Mutations in a nanobody against a GIY-YIG nuclease family protein

The target, a bacterial GIY-YIG nuclease family protein: MVARMKHFVYILWSERLGRYYCGESGDVEKRLTVHNNCGYKYTTKGIPWVMIRVFEVADRSEARLLERKIKKRGIKRFLEAIE

The starting nanobody, numbered sequentially rather than by an antibody scheme: QVQLVESGGGLVQAGGSLRLSCAVSGRTFRRHHMGWFRQAPGKEREFVAGINPLTDVTYVADSAKGRFTISRDNAKNSVYLQMDSLKPEDTALYYCAALNIYSGAGYWRPDSVDYWGQGTQVTVSS

Co-folded model of the target and the binder:
């Protein structure tokens, strides 16, 4: 039996920018820490980020599929549709 | 309030087919992973198949791979389990189950299920 690592899609909110961000990771706490410490180039202006939704999926392939669907729909519209 | 109503169970000869249906109340259909578990006499409930409503990716237990197919119909708020090539060991009470889409560890375990249906009996004769 092979242990499978879980994977996640997450949505962050920046009060400073009034904007959402969507990404995927095998370790959401570590990823949030990176976003908030020195950030990535594209998220630095929004520090501090708050993680508002996390979706567990089976693997990275499913995570990238879900991330793509969220971004295509628009993060805010996606959240409204599932709330 | 939340209702999961199974149908389609019955008696069938080995090698035959059955299609189980689960009618799902409104928001639960879109906010939960939907799946099927089964329980044979004297055994624990075990996962059979599930579908993620956000991705439509399906998951099937090893014992059912190649034989069972899960699907859903958004217009009817229904989830289906098509069971082909049935064997006597598939005899069990089959439960529709709803797991929160925000679930963490414990994905597809009985203790992670938010809502259970009443169950529908499937009996496969030799």
């Amino acid at each position: 039996m092979v242990a499978r690592m879980k994977h996640f899609v997450y949505i962050l909110w920046s009060e400073r920018l009034g904007r959402y961000y969507c990404g995927e990771s095998g370790d959401v706490e570590k990823r949030l820490t990176v976003h908030n410490n020195c950030g990535y180039k594209y998220t630095t202006k929004g520090i501090p980020w708050v993680m508002i939704r996390v979706f567990e999926v089976a693997d990275r392939s499913e995570a990238r599929l879900l991330e793509r669907k969220i971004k295509k729909r628009g993060i805010k519209r996606f959240l409204e549709a599932i709330e | 309030q939340v209702q999961l109503v199974e149908s389609g169970g019955g008696l069938v000869q080995a090698g035959g087919s059955l299609r189980l249906s689960c009618a799902v109340s409104g928001r639960t259909f879109r906010r939960h992973h939907m799946g099927w578990f089964r329980q044979a006499p004297g055994k624990e409930r075990e996962f059979v198949a599930g579908i993620n409503p956000l991705t439509d990716v399906t998951y099937v237990a090893d014992s059912a791979k190649g034989r069972f197919t899960i699907s859903r119909d958004n217009a009817k708020n229904s989830v289906y389990l098509q069971m082909d090539s049935l064997k006597p060991e598939d005899t069990a009470l089959y439960y529709c189950a709803a797991l929160n889409i925000y679930s963490g560890a414990g994905y597809w375990r009985p203790d992670s299920v938010d809502y259970w249906g009443q169950g529908t009996q499937v009996t496969v004769s030799s």

Nothing was measured at the bench; all structures and effects on binding were a model's predictions.

1. The complex between the target and the Val57→Asp variant was predicted to be less tight than that of the starting design, the first reference. In the binder's CDR2 loop, Val57 had rested against target Glu62. Aspartate would put one negative charge beside another, so repulsion was a plausible cause, although the variant could not be placed reliably on the target.

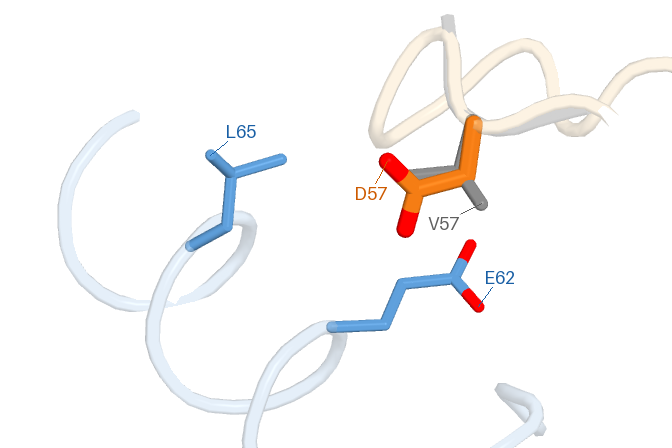
Val57→Asp laid onto the reference pose near target Glu62 and Leu65, with the old side chain gray, the new one orange and target residues blue. These views use one predicted model apiece and draw its polar contacts as dashes; the text goes by what most predictions agree on, which may be fewer bonds.

2. With Gly104→Met, predicted binding went down. Gly104, in the binder's CDR3, had only grazed target Lys6 and Glu56, and no dependable binding arrangement emerged with methionine. Glycine takes little room and allows unusual backbone angles, so the loop may have needed its small size or its flexibility.

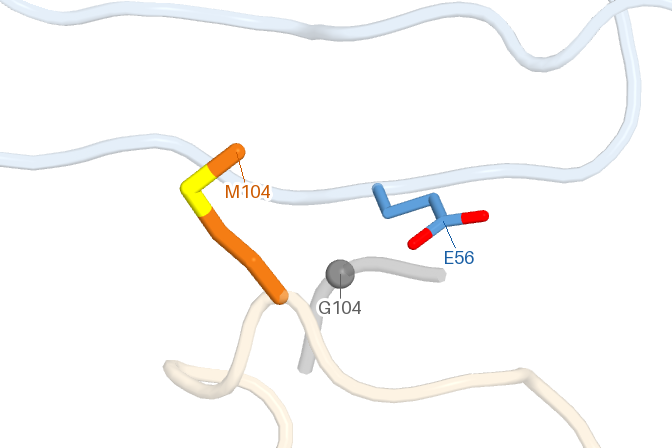
Gly104→Met laid onto the reference pose, beside target Glu56.

3. When the binder took on Leu54→Thr, Thr55→Lys and Gly104→Tyr, its modelled engagement with the target was impaired. In CDR2, Leu54 had nestled against target Phe55, Leu66 and Phe78, while its backbone hydrogen-bonded to target Lys69. Binder Thr55 had hydrogen-bonded to target Glu62 and lain against it, Leu65 and Leu66. The new contacts were uncertain. A more polar CDR2 could have weakened the hydrophobic packing, but the bulky tyrosine in CDR3 might also have been responsible.

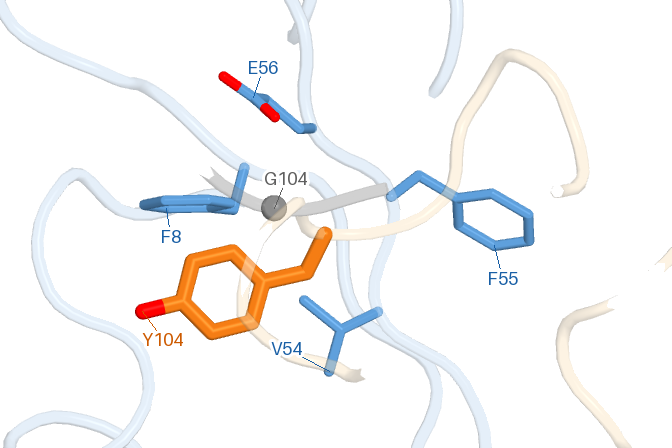
Gly104→Tyr with target Phe8, Val54, Phe55 and Glu56.

4. Taken alone, Leu54→Met was predicted to bind the target less tightly than the reference. Leucine's fit against target Phe55, Leu66 and Phe78 gave way to a poorly defined complex. Methionine is also hydrophobic, but longer, unbranched and more flexible, which suggested that this patch selected for shape as well as nonpolar character.

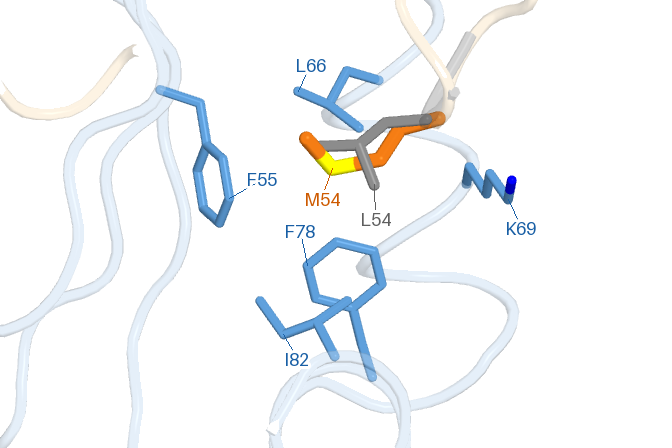
Leu54→Met among target Phe55, Leu66, Lys69, Phe78 and Ile82.

5. Together, Ile101→Ala, Gly104→Phe and Ala105→Gly left the computed affinity lower. All three lay in CDR3, where Ile101 had brushed target Phe55, Glu56 and Ile82, Gly104 had made only marginal contact, and the Ala105 backbone had hydrogen-bonded to target Glu56. The variant had no trustworthy pose. Redistributing bulk and flexibility may have reshaped the loop, but no one mutation could be blamed.

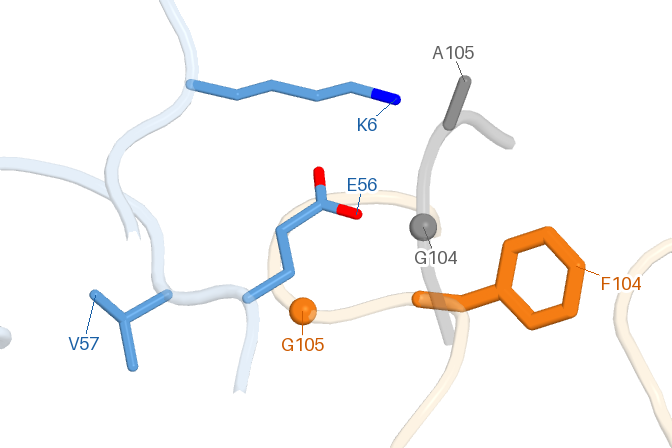
Gly104→Phe and Ala105→Gly laid onto the reference pose, with target Lys6, Glu56 and Val57.

6. Binding was evaluated for Tyr102→Gly, which hurt it in the prediction. This CDR3 tyrosine had lain against target Arg53, Phe55 and Ile82, and without it the binder's placement was uncertain. An aromatic ring offers a broad surface to such side chains; glycine presumably gave up that packing and may also have loosened the loop.

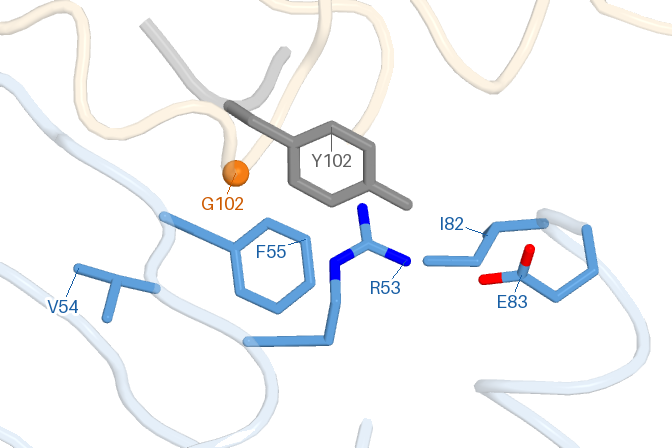
Tyr102→Gly with target Arg53, Val54, Phe55, Ile82 and Glu83.

7. The complex with the variant carrying Arg27→Phe, Tyr59→His and Gly104→Ser was predicted to be far tighter, and this variant became the reference. In CDR1, Arg27 had skimmed target Glu83, whereas Phe27 made no persistent contact. In CDR2, His59 kept tyrosine's packing against target Ala58 and its hydrogen bond to target Glu62, as suits another ring able to donate a hydrogen bond. Binder Ser104 had no stable partner. Nearby, binder Tyr107 gained packing against target Glu56, while binder Ala105 lost its backbone hydrogen bond to that residue. CDR3 may have settled differently, but the contacts did not account for so large a gain.

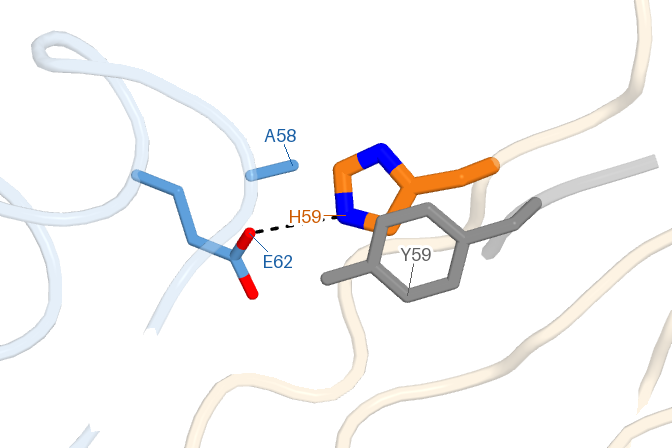
Tyr59→His with target Ala58 and Glu62.

8. With the reversion Phe27→Arg, predicted binding went down, so Phe27 was kept. Arginine recovered its faint touch on target Glu83, where phenylalanine had made no lasting contact. This round isolated one of the previous three mutations and indicated that Phe27 contributed. The contacts did not say why; an effect on the shape of CDR1 was one possibility.

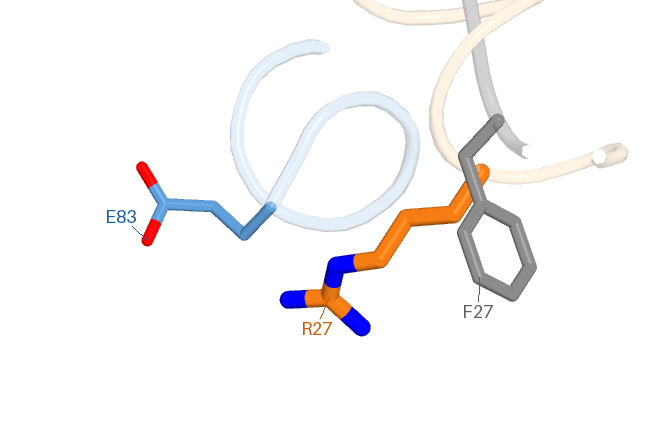
Phe27→Arg with target Glu83.

9. When the binder took on Asn52→Ala, Tyr102→Phe and Tyr107→Phe, its expected engagement was severely impaired. Asn52, in CDR2, had touched and hydrogen-bonded to target Glu62. Binder Tyr102 had covered target Arg53, Phe55 and Ile82, and binder Tyr107 had met target Glu56 and Ala58, with a backbone hydrogen bond to the former. No convincing complex was found for the variant. Both rings survived, so the missing amide or hydroxyls were likely causes, though their effects could not be separated.

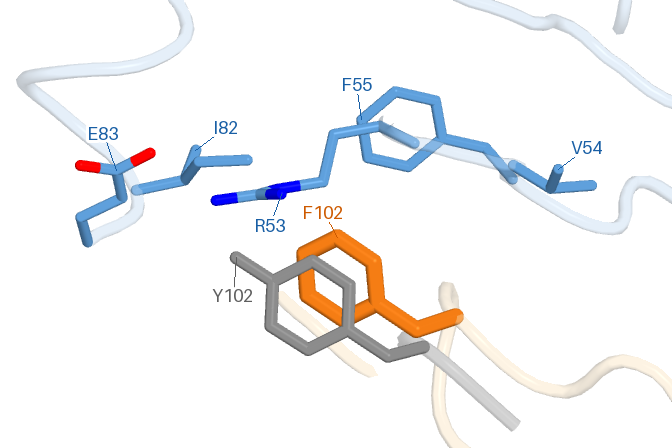
Tyr102→Phe with target Arg53, Val54, Phe55, Ile82 and Glu83.

10. On its own, Leu54→Asp was predicted to bind far less tightly than the reference. Leucine had supplied a nonpolar surface to target Phe55, Leu66 and Phe78, and the aspartate variant could not be positioned with confidence. Burying a charge among such residues strips it of water with little in return, which probably added to the cost of losing leucine's shape.

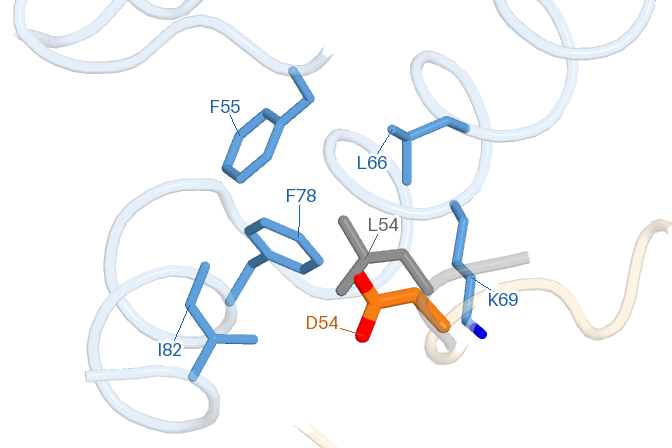
Leu54→Asp laid onto the reference pose, among target Phe55, Leu66, Lys69, Phe78 and Ile82.

11. The combination of Asn52→Ile, Leu54→Tyr and Thr55→Ser left the modelled affinity much lower. Binder Asn52 and Thr55 had both hydrogen-bonded to target Glu62, next to Leu54 on the hydrophobic patch. With no reliable new pose, the reasons could only be inferred: isoleucine's side chain cannot hydrogen-bond, tyrosine might have crowded the patch, and serine lacks a methyl group that may have helped threonine meet target Leu65 and Leu66.

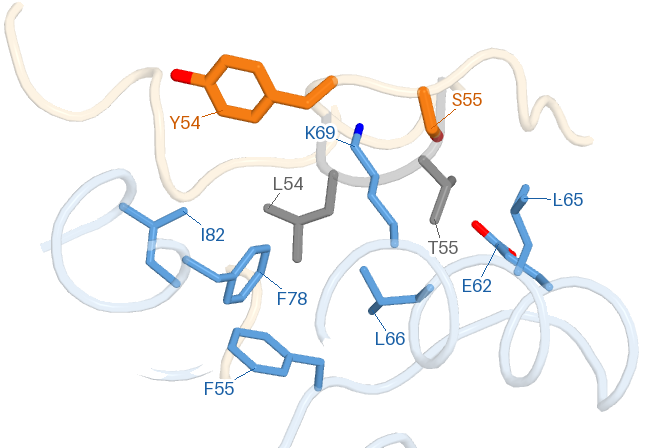
Leu54→Tyr and Thr55→Ser laid onto the reference pose, with target Phe55, Glu62, Leu65, Leu66, Lys69, Phe78 and Ile82.

12. Binding was computed for Arg31→Asn, Leu54→Val and His59→Met, which together hurt it badly. Arg31, in CDR1, had leaned on target Glu83 and hydrogen-bonded to its backbone. The variant's contacts were unresolved, but asparagine might have fallen short of that residue, valine might have underfilled leucine's place on the patch, and methionine could not donate histidine's hydrogen bond to target Glu62. Any of these may have contributed.

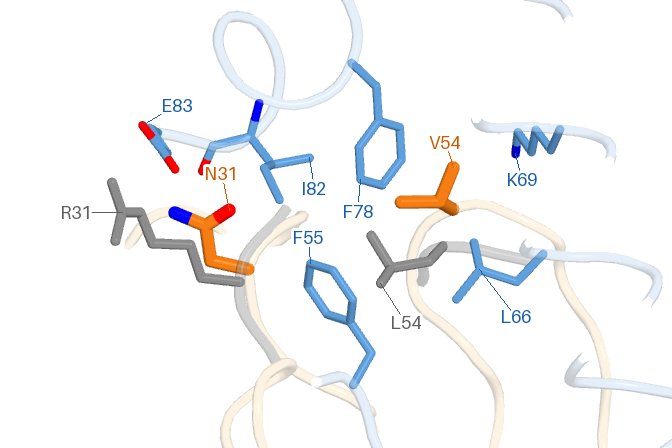
Leu54→Val and Arg31→Asn laid onto the reference pose, with target Phe55, Leu66, Lys69, Phe78, Ile82 and Glu83.

13. The complex with the Gly106→Lys variant was predicted to be tighter, and the mutation was carried forward. In CDR3, Gly106 had scarcely reached target Lys6 and Glu56; lysine settled against target Ala58, a contact its long hydrocarbon stem would suit. Binder Tyr102 gained a backbone-to-backbone hydrogen bond with target Glu56, binder Ser104 came to rest on that same residue, and binder Tyr107 reached target Arg4. In exchange, the binder lost Arg31's packing on target Glu83, Leu54's backbone bond to target Lys69 and Tyr102's packing on target Ile82. The benefit may therefore have come from reseating the loop as a whole.

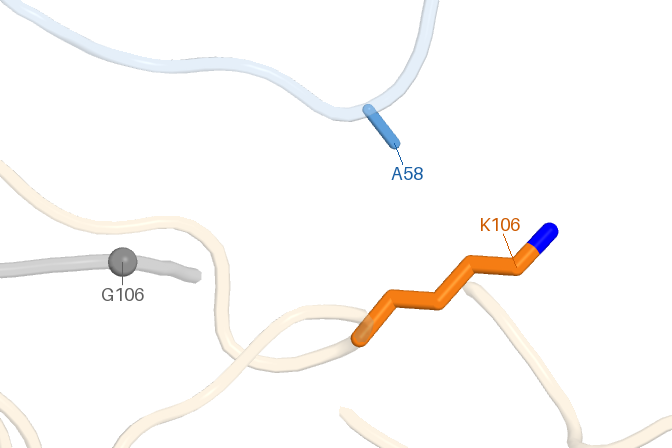
Gly106→Lys beside target Ala58, with the earlier binder laid onto the new pose.

14. With Arg31→Lys, Asn52→Arg and Tyr107→Asp, predicted binding fell steeply. Binder Arg31 had been touching target Ile82, binder Asn52 bonding to target Glu62, and binder Tyr107 lying against target Arg4 and Ala58. Arginine near that glutamate and aspartate near that arginine looked complementary in charge, yet no credible pose resulted. Side-chain size and geometry may have outweighed charge, though the three mutations were not tested apart.

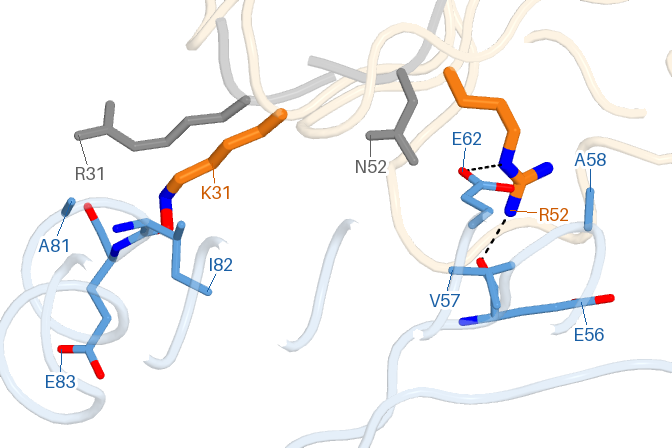
Arg31→Lys and Asn52→Arg with target Glu56, Val57, Ala58, Glu62, Ala81, Ile82 and Glu83.

15. When the binder took on Leu54→Tyr, Tyr102→Val and Tyr107→Val, its modelled engagement was greatly impaired. Leucine had fitted target Phe55, Leu66 and Phe78, while the two tyrosines had between them covered target Arg53, Phe55, Arg4 and Ala58. Where the variant sat was unclear. It plausibly had too much bulk in CDR2, too little in CDR3, or both.

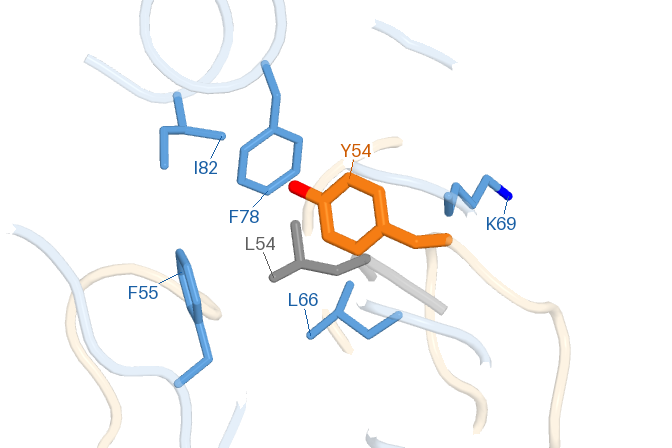
Leu54→Tyr among target Phe55, Leu66, Lys69, Phe78 and Ile82.

16. Taken alone, Pro53→Val was predicted to bind more tightly than the reference, and it was kept. Neither residue at this CDR2 position made sustained contact with the target. Elsewhere, binder Arg31 regained packing on target Glu83 and binder Asn52 on target Glu62, while binder His59 lost its packing on target Ala58. Removing proline's backbone constraint may have let the neighbouring residues adjust, but no direct contact explained the gain.

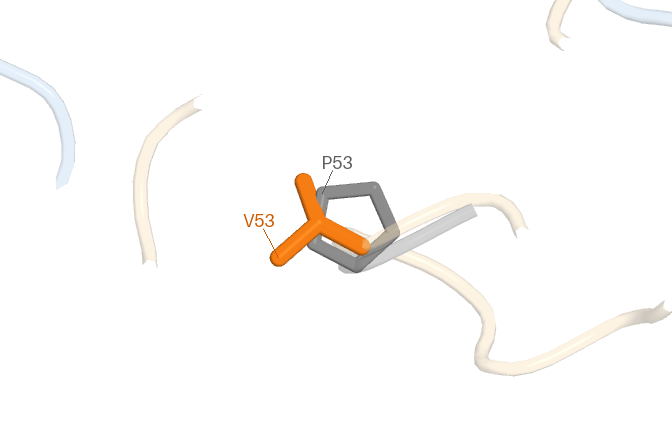
Pro53→Val, with no target residue near enough to be drawn.

The best design carried Arg27→Phe, Pro53→Val, Tyr59→His, Gly104→Ser and Gly106→Lys, and was predicted, with a well-defined interface, to bind far better than the starting nanobody.

Its sequence: QVQLVESGGGLVQAGGSLRLSCAVSGFTFRRHHMGWFRQAPGKEREFVAGINVLTDVTHVADSAKGRFTISRDNAKNSVYLQMDSLKPEDTALYYCAALNIYSSAKYWRPDSVDYWGQGTQVTVSS

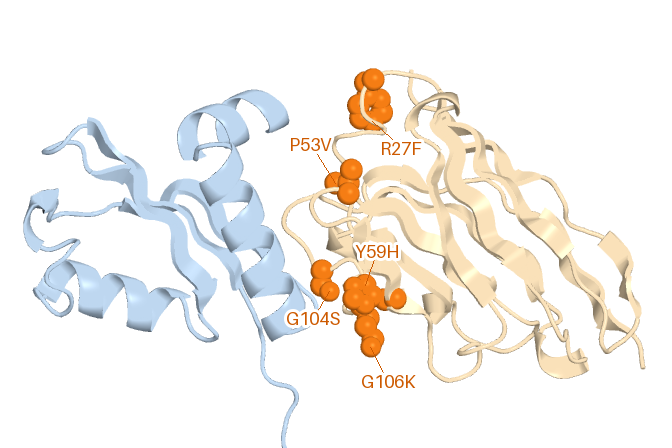
The whole final complex, with the target pale blue, the binder pale orange and the side chains that differ from the start as orange spheres.

In the binder's CDR2, the predictions favored Leu54 against target Phe55, Leu66 and Phe78; even methionine fared worse. They also favored surrounding target Glu62 with hydrogen-bond donors, namely binder Asn52, Thr55 and His59, with nonpolar Val57 alongside. In CDR3, the preferred design set aromatic Tyr102 on target Arg53 and Phe55, aromatic Tyr107 on target Arg4 and Ala58, and the long Lys106 on target Ala58, while the backbones of binder Tyr102 and the small Ser104 paired with that of target Glu56. Binder Arg31 held target Ile82 and Glu83, with binder Ile101 also touching the former. Binder Phe27 and Val53 were favored despite lacking stable contacts.

The predictions argued against aspartate at binder positions 54 and 57, a bulky residue at 104, and removal of the ring at 102. Replacements at binder positions 31, 52, 55, 101, 105 and 107 lost ground only in combinations, so the case for preserving each was less certain.